The target is a DUF1048 domain-containing protein from Paenibacillus.

Target sequence: MTLRDIFEGKKKWRAHVARVKALPREYQTVYAEIQKYLFKAGPAEVTEGNDLLAGILDLFEEGAGMGKGVLEVTGRDVAAFCDDLIKESSL

Starting nanobody, numbered sequentially along the chain: QVQLVESGGGLVQAGGSLKVSCAASGRPFRLLYRAWFRQAPGKEREFVSGISILGSTVYADSVKGRFTISRDNTKNTVSLQMDSLKPEDTAVYYCAAQPSSSGGGWSEAAFAYWGQGTQVTVSS

Co-folded model of the target and the binder:
Amino acid sequence: MTLRDIFEGKKKWRAHVARVKALPREYQTVYAEIQKYLFKAGPAEVTEGNDLLAGILDLFEEGAGMGKGVLEVTGRDVAAFCDDLIKESSL
Amino acid sequence: QVQLVESGGGLVQAGGSLKVSCAASGRPFRLLYRAWFRQAPGKEREFVSGISILGSTVYADSVKGRFTISRDNTKNTVSLQMDSLKPEDTAVYYCAAQPSSSGGGWSEAAFAYWGQGTQVTVSS
């Protein structure tokens, strides 16, 4: 691991956190629940879990920009939403 | 990673219709921005149409009103319905996917995953 790798990882993490904080409050709440859920039930590989969270953030930014409520984007069963994404990611 | 396979190309008369499709495997397909690009002989590859994660569509001016992009997340496919075809639409059509909006936009440089292309030929 090089100093460049450390700085690049830290920069990506800060950018990601900033994007989450810019979401409407209801999206931030569900995102936090998803993050906890994926830590327990998600992909074993950290990079696969991070890729999934990045995609979910993209989805949430799109939904919020369209004026949709967070449950319109995920469905009412957020755990089922996560389970479907986990299944799809495993191929 | 992500693999994209186009199908449905062929030869069609001017004024006719054709549908090209793109099957994806790999990452969750419904979390991918999907697009069609095309490359005519002697020209650079150009954006044709794109569809966002939630289904918002974008079209190049040259195809607007004639082409319709759609996605079917249950089949992991993106399709391009091409109506009122013109000889100028003759090209190799490429399916592309972008796993994160952090690459930005509908520019060719933003897309990480590409199919091998399917030939569409419109005869006059």
């Amino acid at each position: 691991m090089t100093l460049r790798d450390i700085f690049e990882g830290k920069k990506k993490w800060r950018a990601h956190v900033a994007r989450v904080k810019a979401l409407p409050r209801e999206y931030q709440t569900v995102y936090a629940e998803i993050q906890k859920y994926l830590f327990k039930a998600g992909p074993a590989e950290v990079t696969e879990g991070n890729d999934l969270l990045a995609g979910i953030l993209d989805l949430f930014e799109e939904g919020a920009g369209m004026g949709k409520g967070v449950l319109e984007v995920t469905g009412r069963d957020v755990a089922a939403f996560c389970d479907d994404l986990i299944k799809e990611s495993s191929l | 990673q992500v693999q994209l396979v186009e199908s449905g190309g062929g030869l069609v008369q001017a004024g006719g219709s054709l549908k090209v499709s793109c099957a994806a495997s790999g990452r969750p397909f419904r979390l991918l921005y999907r697009a069609w690009f095309r490359q005519a002989p002697g020209k650079e590859r150009e954006f044709v149409s794109g569809i966002s994660i939630l289904g918002s569509t974008v079209y190049a001016d040259s195809v607007k009103g004639r082409f319709t992009i759609s996605r079917d997340n249950t089949k992991n496919t993106v399709s391009l319905q091409m109506d009122s075809l013109k000889p100028e639409d003759t090209a190799v059509y490429y399916c592309a996917a972008q796993p994160s909006s952090s690459g930005g936009g509908w520019s060719e440089a933003a897309f990480a995953y590409w199919g091998q292309g399917t030939q569409v030929t419109v005869s006059s």

All the structures and binding effects described here are computed predictions, not measurements.

The first trial, L31N in the nanobody's CDR1, gives a far poorer predicted binder. In the parent, Leu31 lies against the target's Gly55, Leu59 and Leu85, whereas the variant has no reliable pose. Burying an amide on this nonpolar patch would probably cost hydrogen bonds to water with little in return.

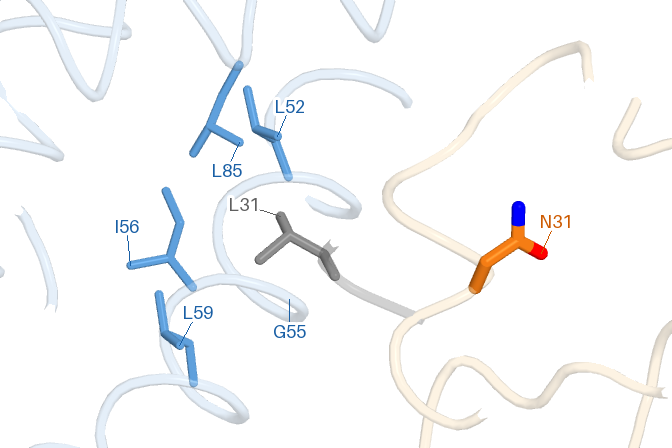
L31N overlaid on the parent's pose near Gly55, Leu59 and Leu85, with the old side chain gray, the new one orange and target residues blue. Throughout, dashed lines are the polar contacts of just the one model drawn; some don't hold up in repeat predictions, and the text doesn't count them.

I53V and S56I, made together in CDR2, rank worse. The parent's Ile53 rests on target Asp58 and Leu59 and hydrogen-bonds through its backbone to Glu62, which binder Ser56 only grazes. Valine may cover less of the helix, but the variant's placement is uncertain and either edit could be responsible.

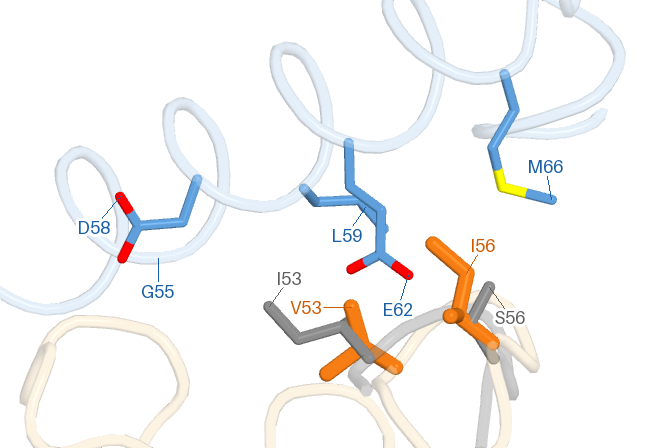
I53V and S56I beside target Asp58, Leu59 and Glu62.

Combining G26E, F29H, L31S and S56T brings a large predicted loss. Of the binder residues replaced, only Leu31 is firmly engaged: Gly26 and Ser56 skim the target, and Phe29 makes no consistent contact. Losing the leucine is the likeliest cause, though it is not isolated here and there is no dependable pose to inspect.

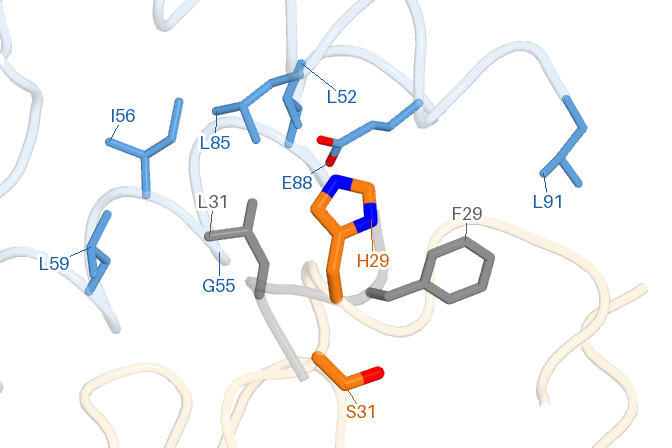
L31S and F29H on the parent's pose, with target Gly55, Leu59, Leu85 and Glu88.

R30I is expected to hurt badly. The binder's Arg30 lies along target Leu85 and Glu88 and forms a salt bridge with the glutamate. Isoleucine has neither the reach nor the charge to do the same, which may be why the variant cannot be placed with confidence.

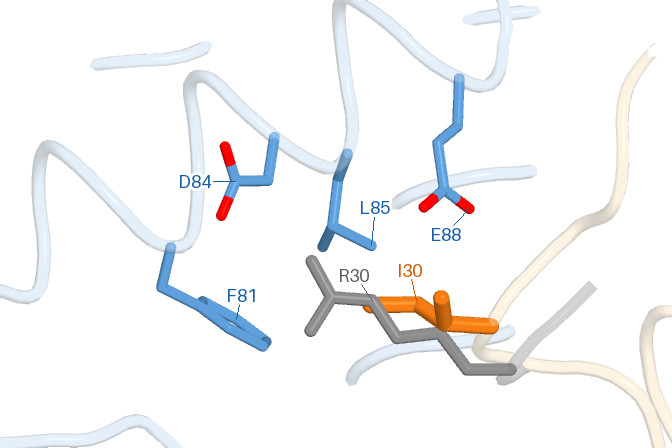
R30I near target Asp84, Leu85 and Glu88.

With L54F, the design ranks far worse. Binder Leu54 nestles among target Leu59, Glu62 and Met66, its backbone hydrogen-bonded to Glu62. The variant yields no trustworthy pose, but since phenylalanine is also hydrophobic, the result suggests that shape matters here, with a branched chain fitting better than a flat ring.

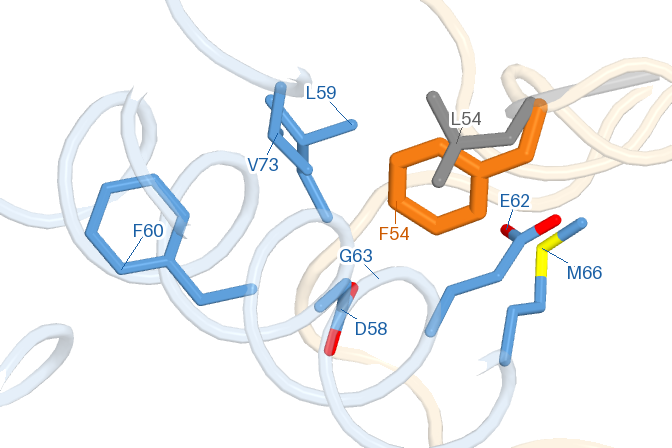
L54F on the parent's pose, among target Leu59, Glu62 and Met66.

S52T gives a better predicted binder and is carried forward. Serine and threonine at this CDR2 position both hydrogen-bond to target Glu62, so the contacts do not explain the gain. The added methyl group may help hold the hydroxyl in a useful orientation.

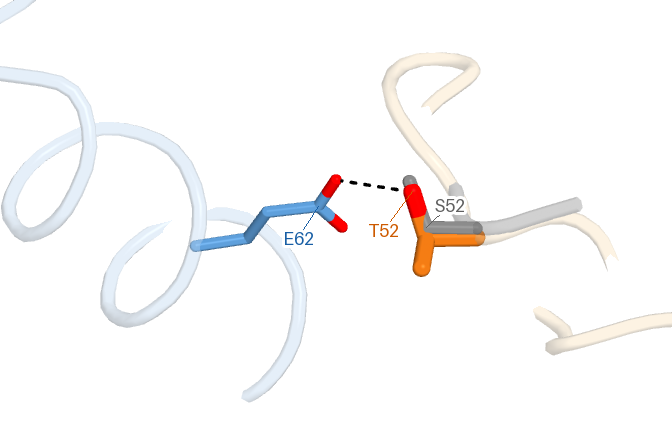
S52T next to target Glu62.

The next trial adds I53L, S56T, P99R and A110G, a predicted gain that makes this the new parent. Binder Leu53 keeps the contacts of the isoleucine, Thr56 stays at the fringe, and position 110 still has no regular partner. In CDR3, Arg99 forms a salt bridge to target Asp51 where proline made no lasting contact, and Ser101 gains a hydrogen bond to target Asp58. Meanwhile, binder Arg27 stops packing against Asp51. The new polar contacts could account for the improvement, but no single edit can take the credit.

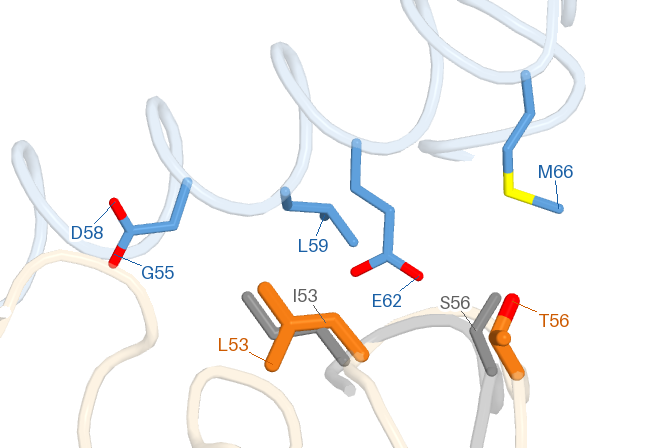
I53L and S56T with target Asp58, Leu59, Glu62 and Met66.

Y33V, T56G, S100A and G105S leave the ranking about the same, so the parent stays. Binder Ala100 settles against target Asp58, and Arg99 picks up packing with target Ala54. Glancing contacts disappear between position 33 and target Glu62 and between position 56 and target Met66, while position 105 remains uninvolved. Small effects may cancel, or none may matter much.

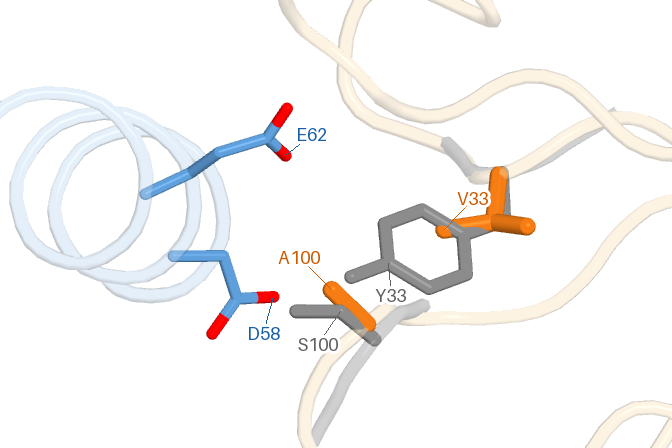
S100A and Y33V with target Asp58 and Glu62.

Together, L54R and S102P are predicted to destabilize the complex severely. No convincing pose emerges. Binder Ser102 has no stable target contact to lose, so suspicion falls on placing a charge where Leu54 covers target Leu59 and Met66, although proline could also distort CDR3.

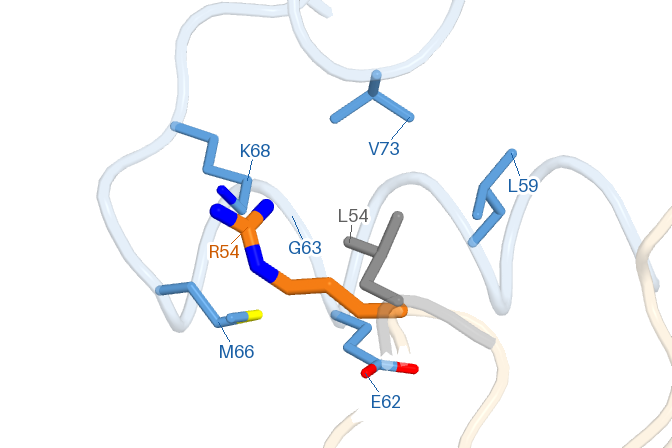
L54R on the parent's pose, near target Leu59, Glu62, Met66 and Lys68.

A trial of P28K, R99G, S100V and S101M ranks far worse. The nanobody shifts, bringing its Val100 onto target Leu52, Gly55 and Leu85, its Met101 onto Asp51 and Ser89, and its Phe29 onto Glu88 and Leu91, while the Gly99 backbone bonds to Glu88. In exchange, binder position 28 leaves target Ser89, the salt bridges from Arg27 and Arg99 to target Asp51 vanish, and so does the hydrogen bond from Ser101 to target Asp58. The new packing apparently cannot replace the original arrangement.

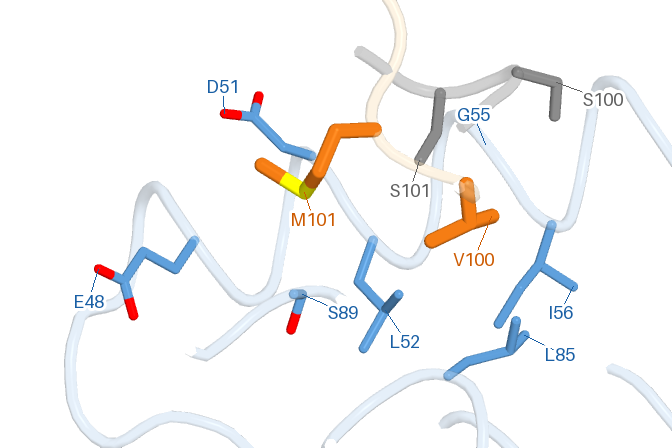
S100V and S101M near target Asp51, Leu52, Leu85 and Ser89, with the parent overlaid on the variant's pose.

S100A paired with S102E is expected to help, and both edits pass into the parent. Binder Ala100 sits against target Asp58, which serine only brushed. Glu102 finds no steady partner, and the salt bridge from binder Arg27 to target Asp51 is lost, suggesting that it is dispensable. The alanine's packing is the visible gain, but it also appeared in the earlier neutral combination, so it cannot be credited alone.

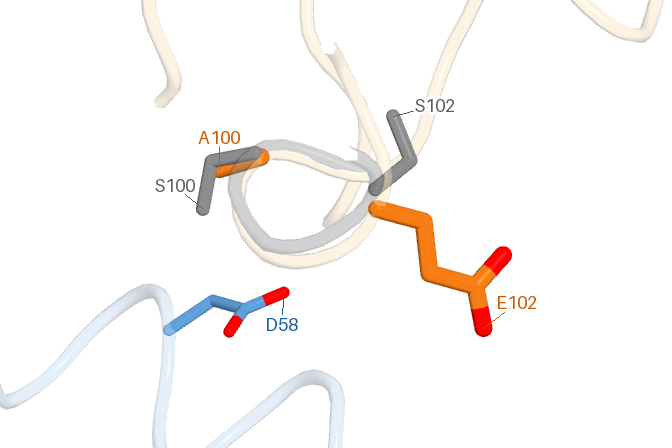
S100A and S102E beside target Asp58.

On its own, L31S makes a much poorer predicted binder. Serine still touches target Gly55 and now meets Asp58, but it no longer reaches Leu59 or Leu85. Binder Pro28 also loses target Glu88, and Ser101 loses its bond to Asp58. Polar contacts gained by binder Arg27 and Tyr33 do not compensate, which points to hydrophobic coverage of the target leucines as the main job of position 31.

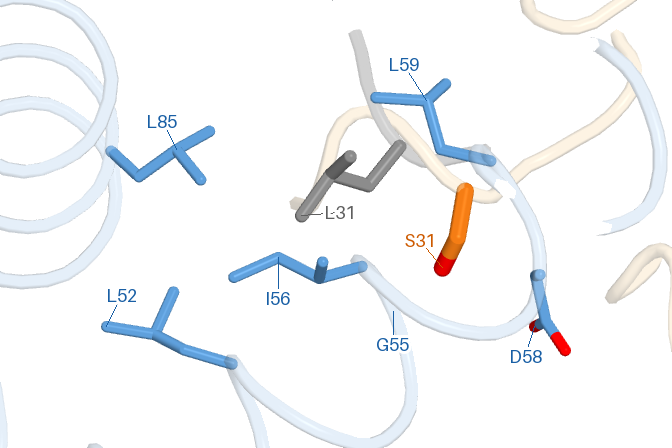
L31S with target Gly55, Asp58, Leu59 and Leu85.

L54Y with G55H is a predicted loss. Binder Tyr54 retains packing with target Leu59, Glu62 and Met66, extends to Gly63 and Lys68, and hydrogen-bonds to the Leu59 backbone. Binder Tyr33 also engages target Glu62. However, the backbone bond from position 54 to Glu62 is gone, and His55 lacks the glycine's faint contact with it. The broader footprint may come at the expense of CDR2 geometry, which either edit could disturb.

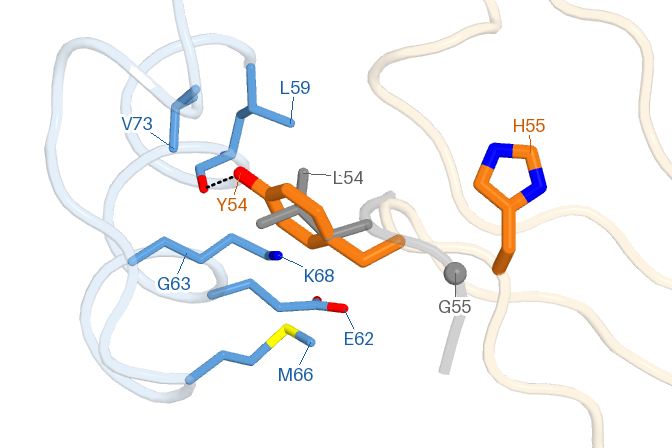
L54Y and G55H near target Leu59, Glu62, Gly63, Met66 and Lys68.

The combination of Y33A, L53I, T56G and G110A ranks worse than the parent. Position 53 keeps its contacts, and the other edited sites had little or no hold on the target. The larger changes lie elsewhere: binder Arg30 comes off target Leu85, Ala100 moves from target Asp58 to Ala54, and Ser101 gains hydrogen bonds to target Arg19 and the Ala54 backbone. The lost packing may outweigh these bonds, but the contacts do not single out an edit.

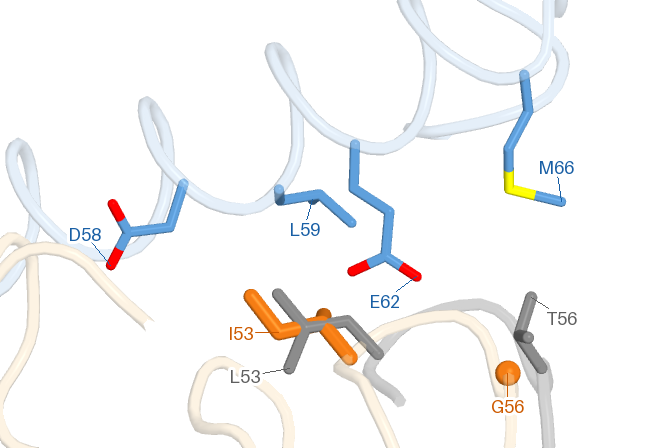
L53I and T56G alongside target Asp58, Leu59, Glu62 and Met66.

L31Y is predicted to destabilize the complex greatly. Tyrosine keeps the leucine's partners, target Gly55, Leu59 and Leu85, and adds Leu52, while binder Leu53 gains packing against target Glu62. The contacts alone therefore do not explain the loss. The ring may be too bulky for the patch, or its hydroxyl may be poorly satisfied there.

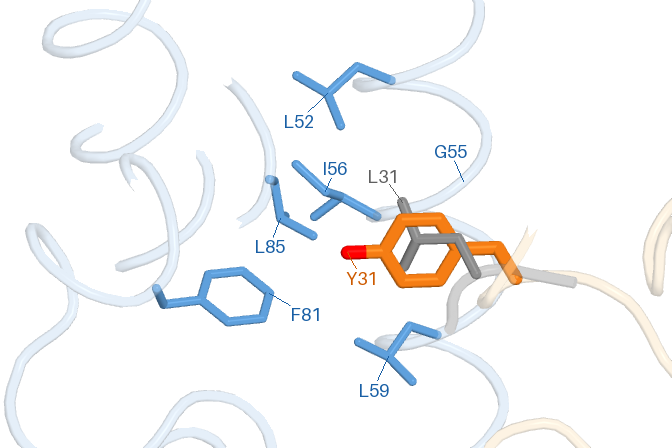
L31Y among target Leu52, Gly55, Leu59 and Leu85.

For L54S, the predicted loss is large. Serine preserves the backbone bond to target Glu62 and adds one from its side chain, but gives up Leu59 and Met66. Binder Tyr33 and Leu53 also gain contacts with Glu62, and Arg27 again pairs with target Asp51. These additions seem a poor substitute for the nonpolar surface that leucine buries.

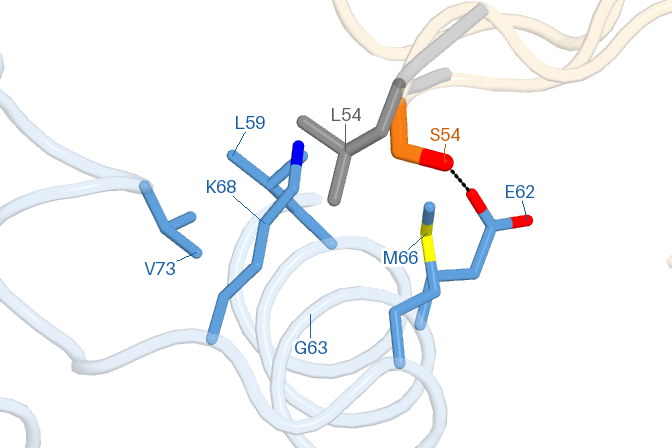
L54S with target Leu59, Glu62 and Met66.

L53W ranks far worse. The parent's Leu53 fits against target Asp58 and Leu59 with its backbone bonded to Glu62, while the variant has no well-defined pose. An indole is probably too large for a site that accepts leucine or isoleucine.

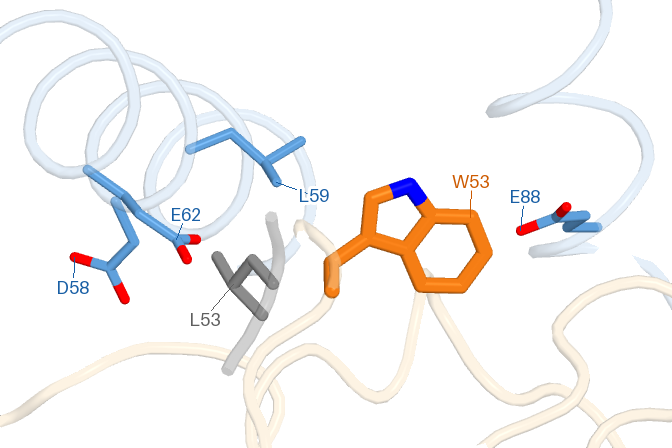
L53W near target Asp58, Leu59 and Glu62.

G26R, P28R, L31N and L54Y together are expected to hurt substantially. The edits remove the binder's Leu31 and Leu54 as well as Pro28, which rests on target Leu52, Glu88 and Ser89, whereas Gly26 is peripheral. The variant's position is unresolved. L31N was very damaging alone in the starting design and may suffice here, though the other edits could contribute.

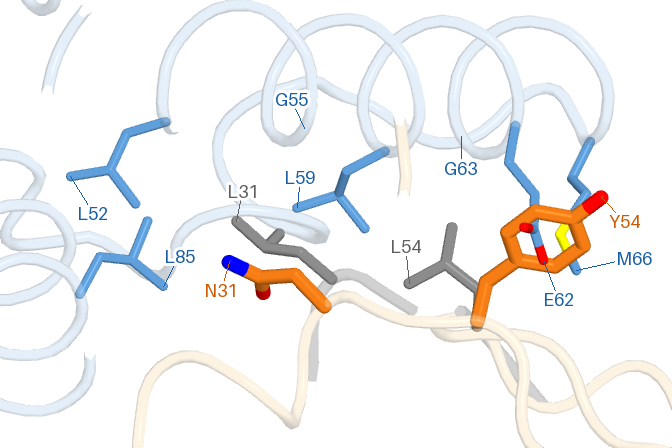
L54Y and L31N on the parent's pose, with target Gly55, Leu59, Glu62, Met66 and Leu85.

The best design overall is the parent established by S100A and S102E. It carries S52T, I53L, S56T, P99R, S100A, S102E and A110G, and is a far better predicted binder than the start, with a confidently modelled interface.

Final sequence: QVQLVESGGGLVQAGGSLKVSCAASGRPFRLLYRAWFRQAPGKEREFVSGITLLGTTVYADSVKGRFTISRDNTKNTVSLQMDSLKPEDTAVYYCAAQRASEGGGWSEAGFAYWGQGTQVTVSS

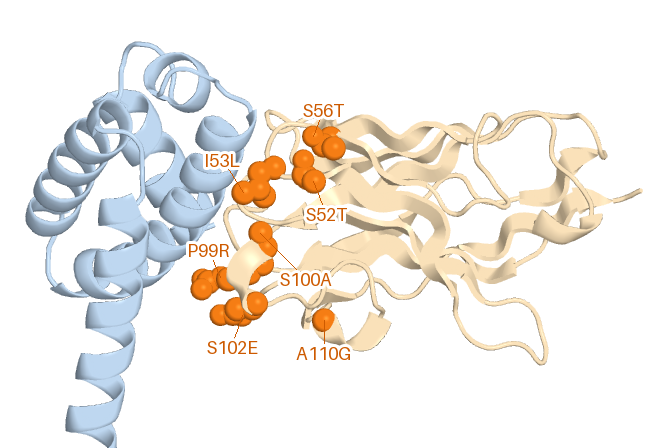
The final complex, with the target pale blue, the binder pale orange and side chains that differ from the start as orange spheres.

The predictions favor a binder that covers this target's nonpolar helical surface with medium-sized aliphatic side chains. Binder Leu31 spans target Gly55, Leu59 and Leu85, and binder Leu54 covers Leu59 and Met66. Every variant replacing either leucine ranks worse, whether the replacement is small, polar or aromatic. Position 53 suits leucine or isoleucine against target Asp58 and Leu59, and binder Pro28 extends the packing to target Leu52, Glu88 and Ser89.

Around that core, the favored design engages the target's acidic residues. Binder Arg30 pairs with Glu88 while leaning on Leu85. The hydroxyl of binder Thr52, preferred over serine, joins the backbone of positions 53 and 54 in holding Glu62, and CDR3's Ala100 and Ser101 meet Asp58. Salt bridges to target Asp51 come and go and are not among the final design's main contacts. The predictions argue against aromatic rings at binder positions 31, 53 and 54, against swapping Arg30 for a short hydrophobe, and against trading the leucines' close fit for extra hydrogen bonds or a wider footprint.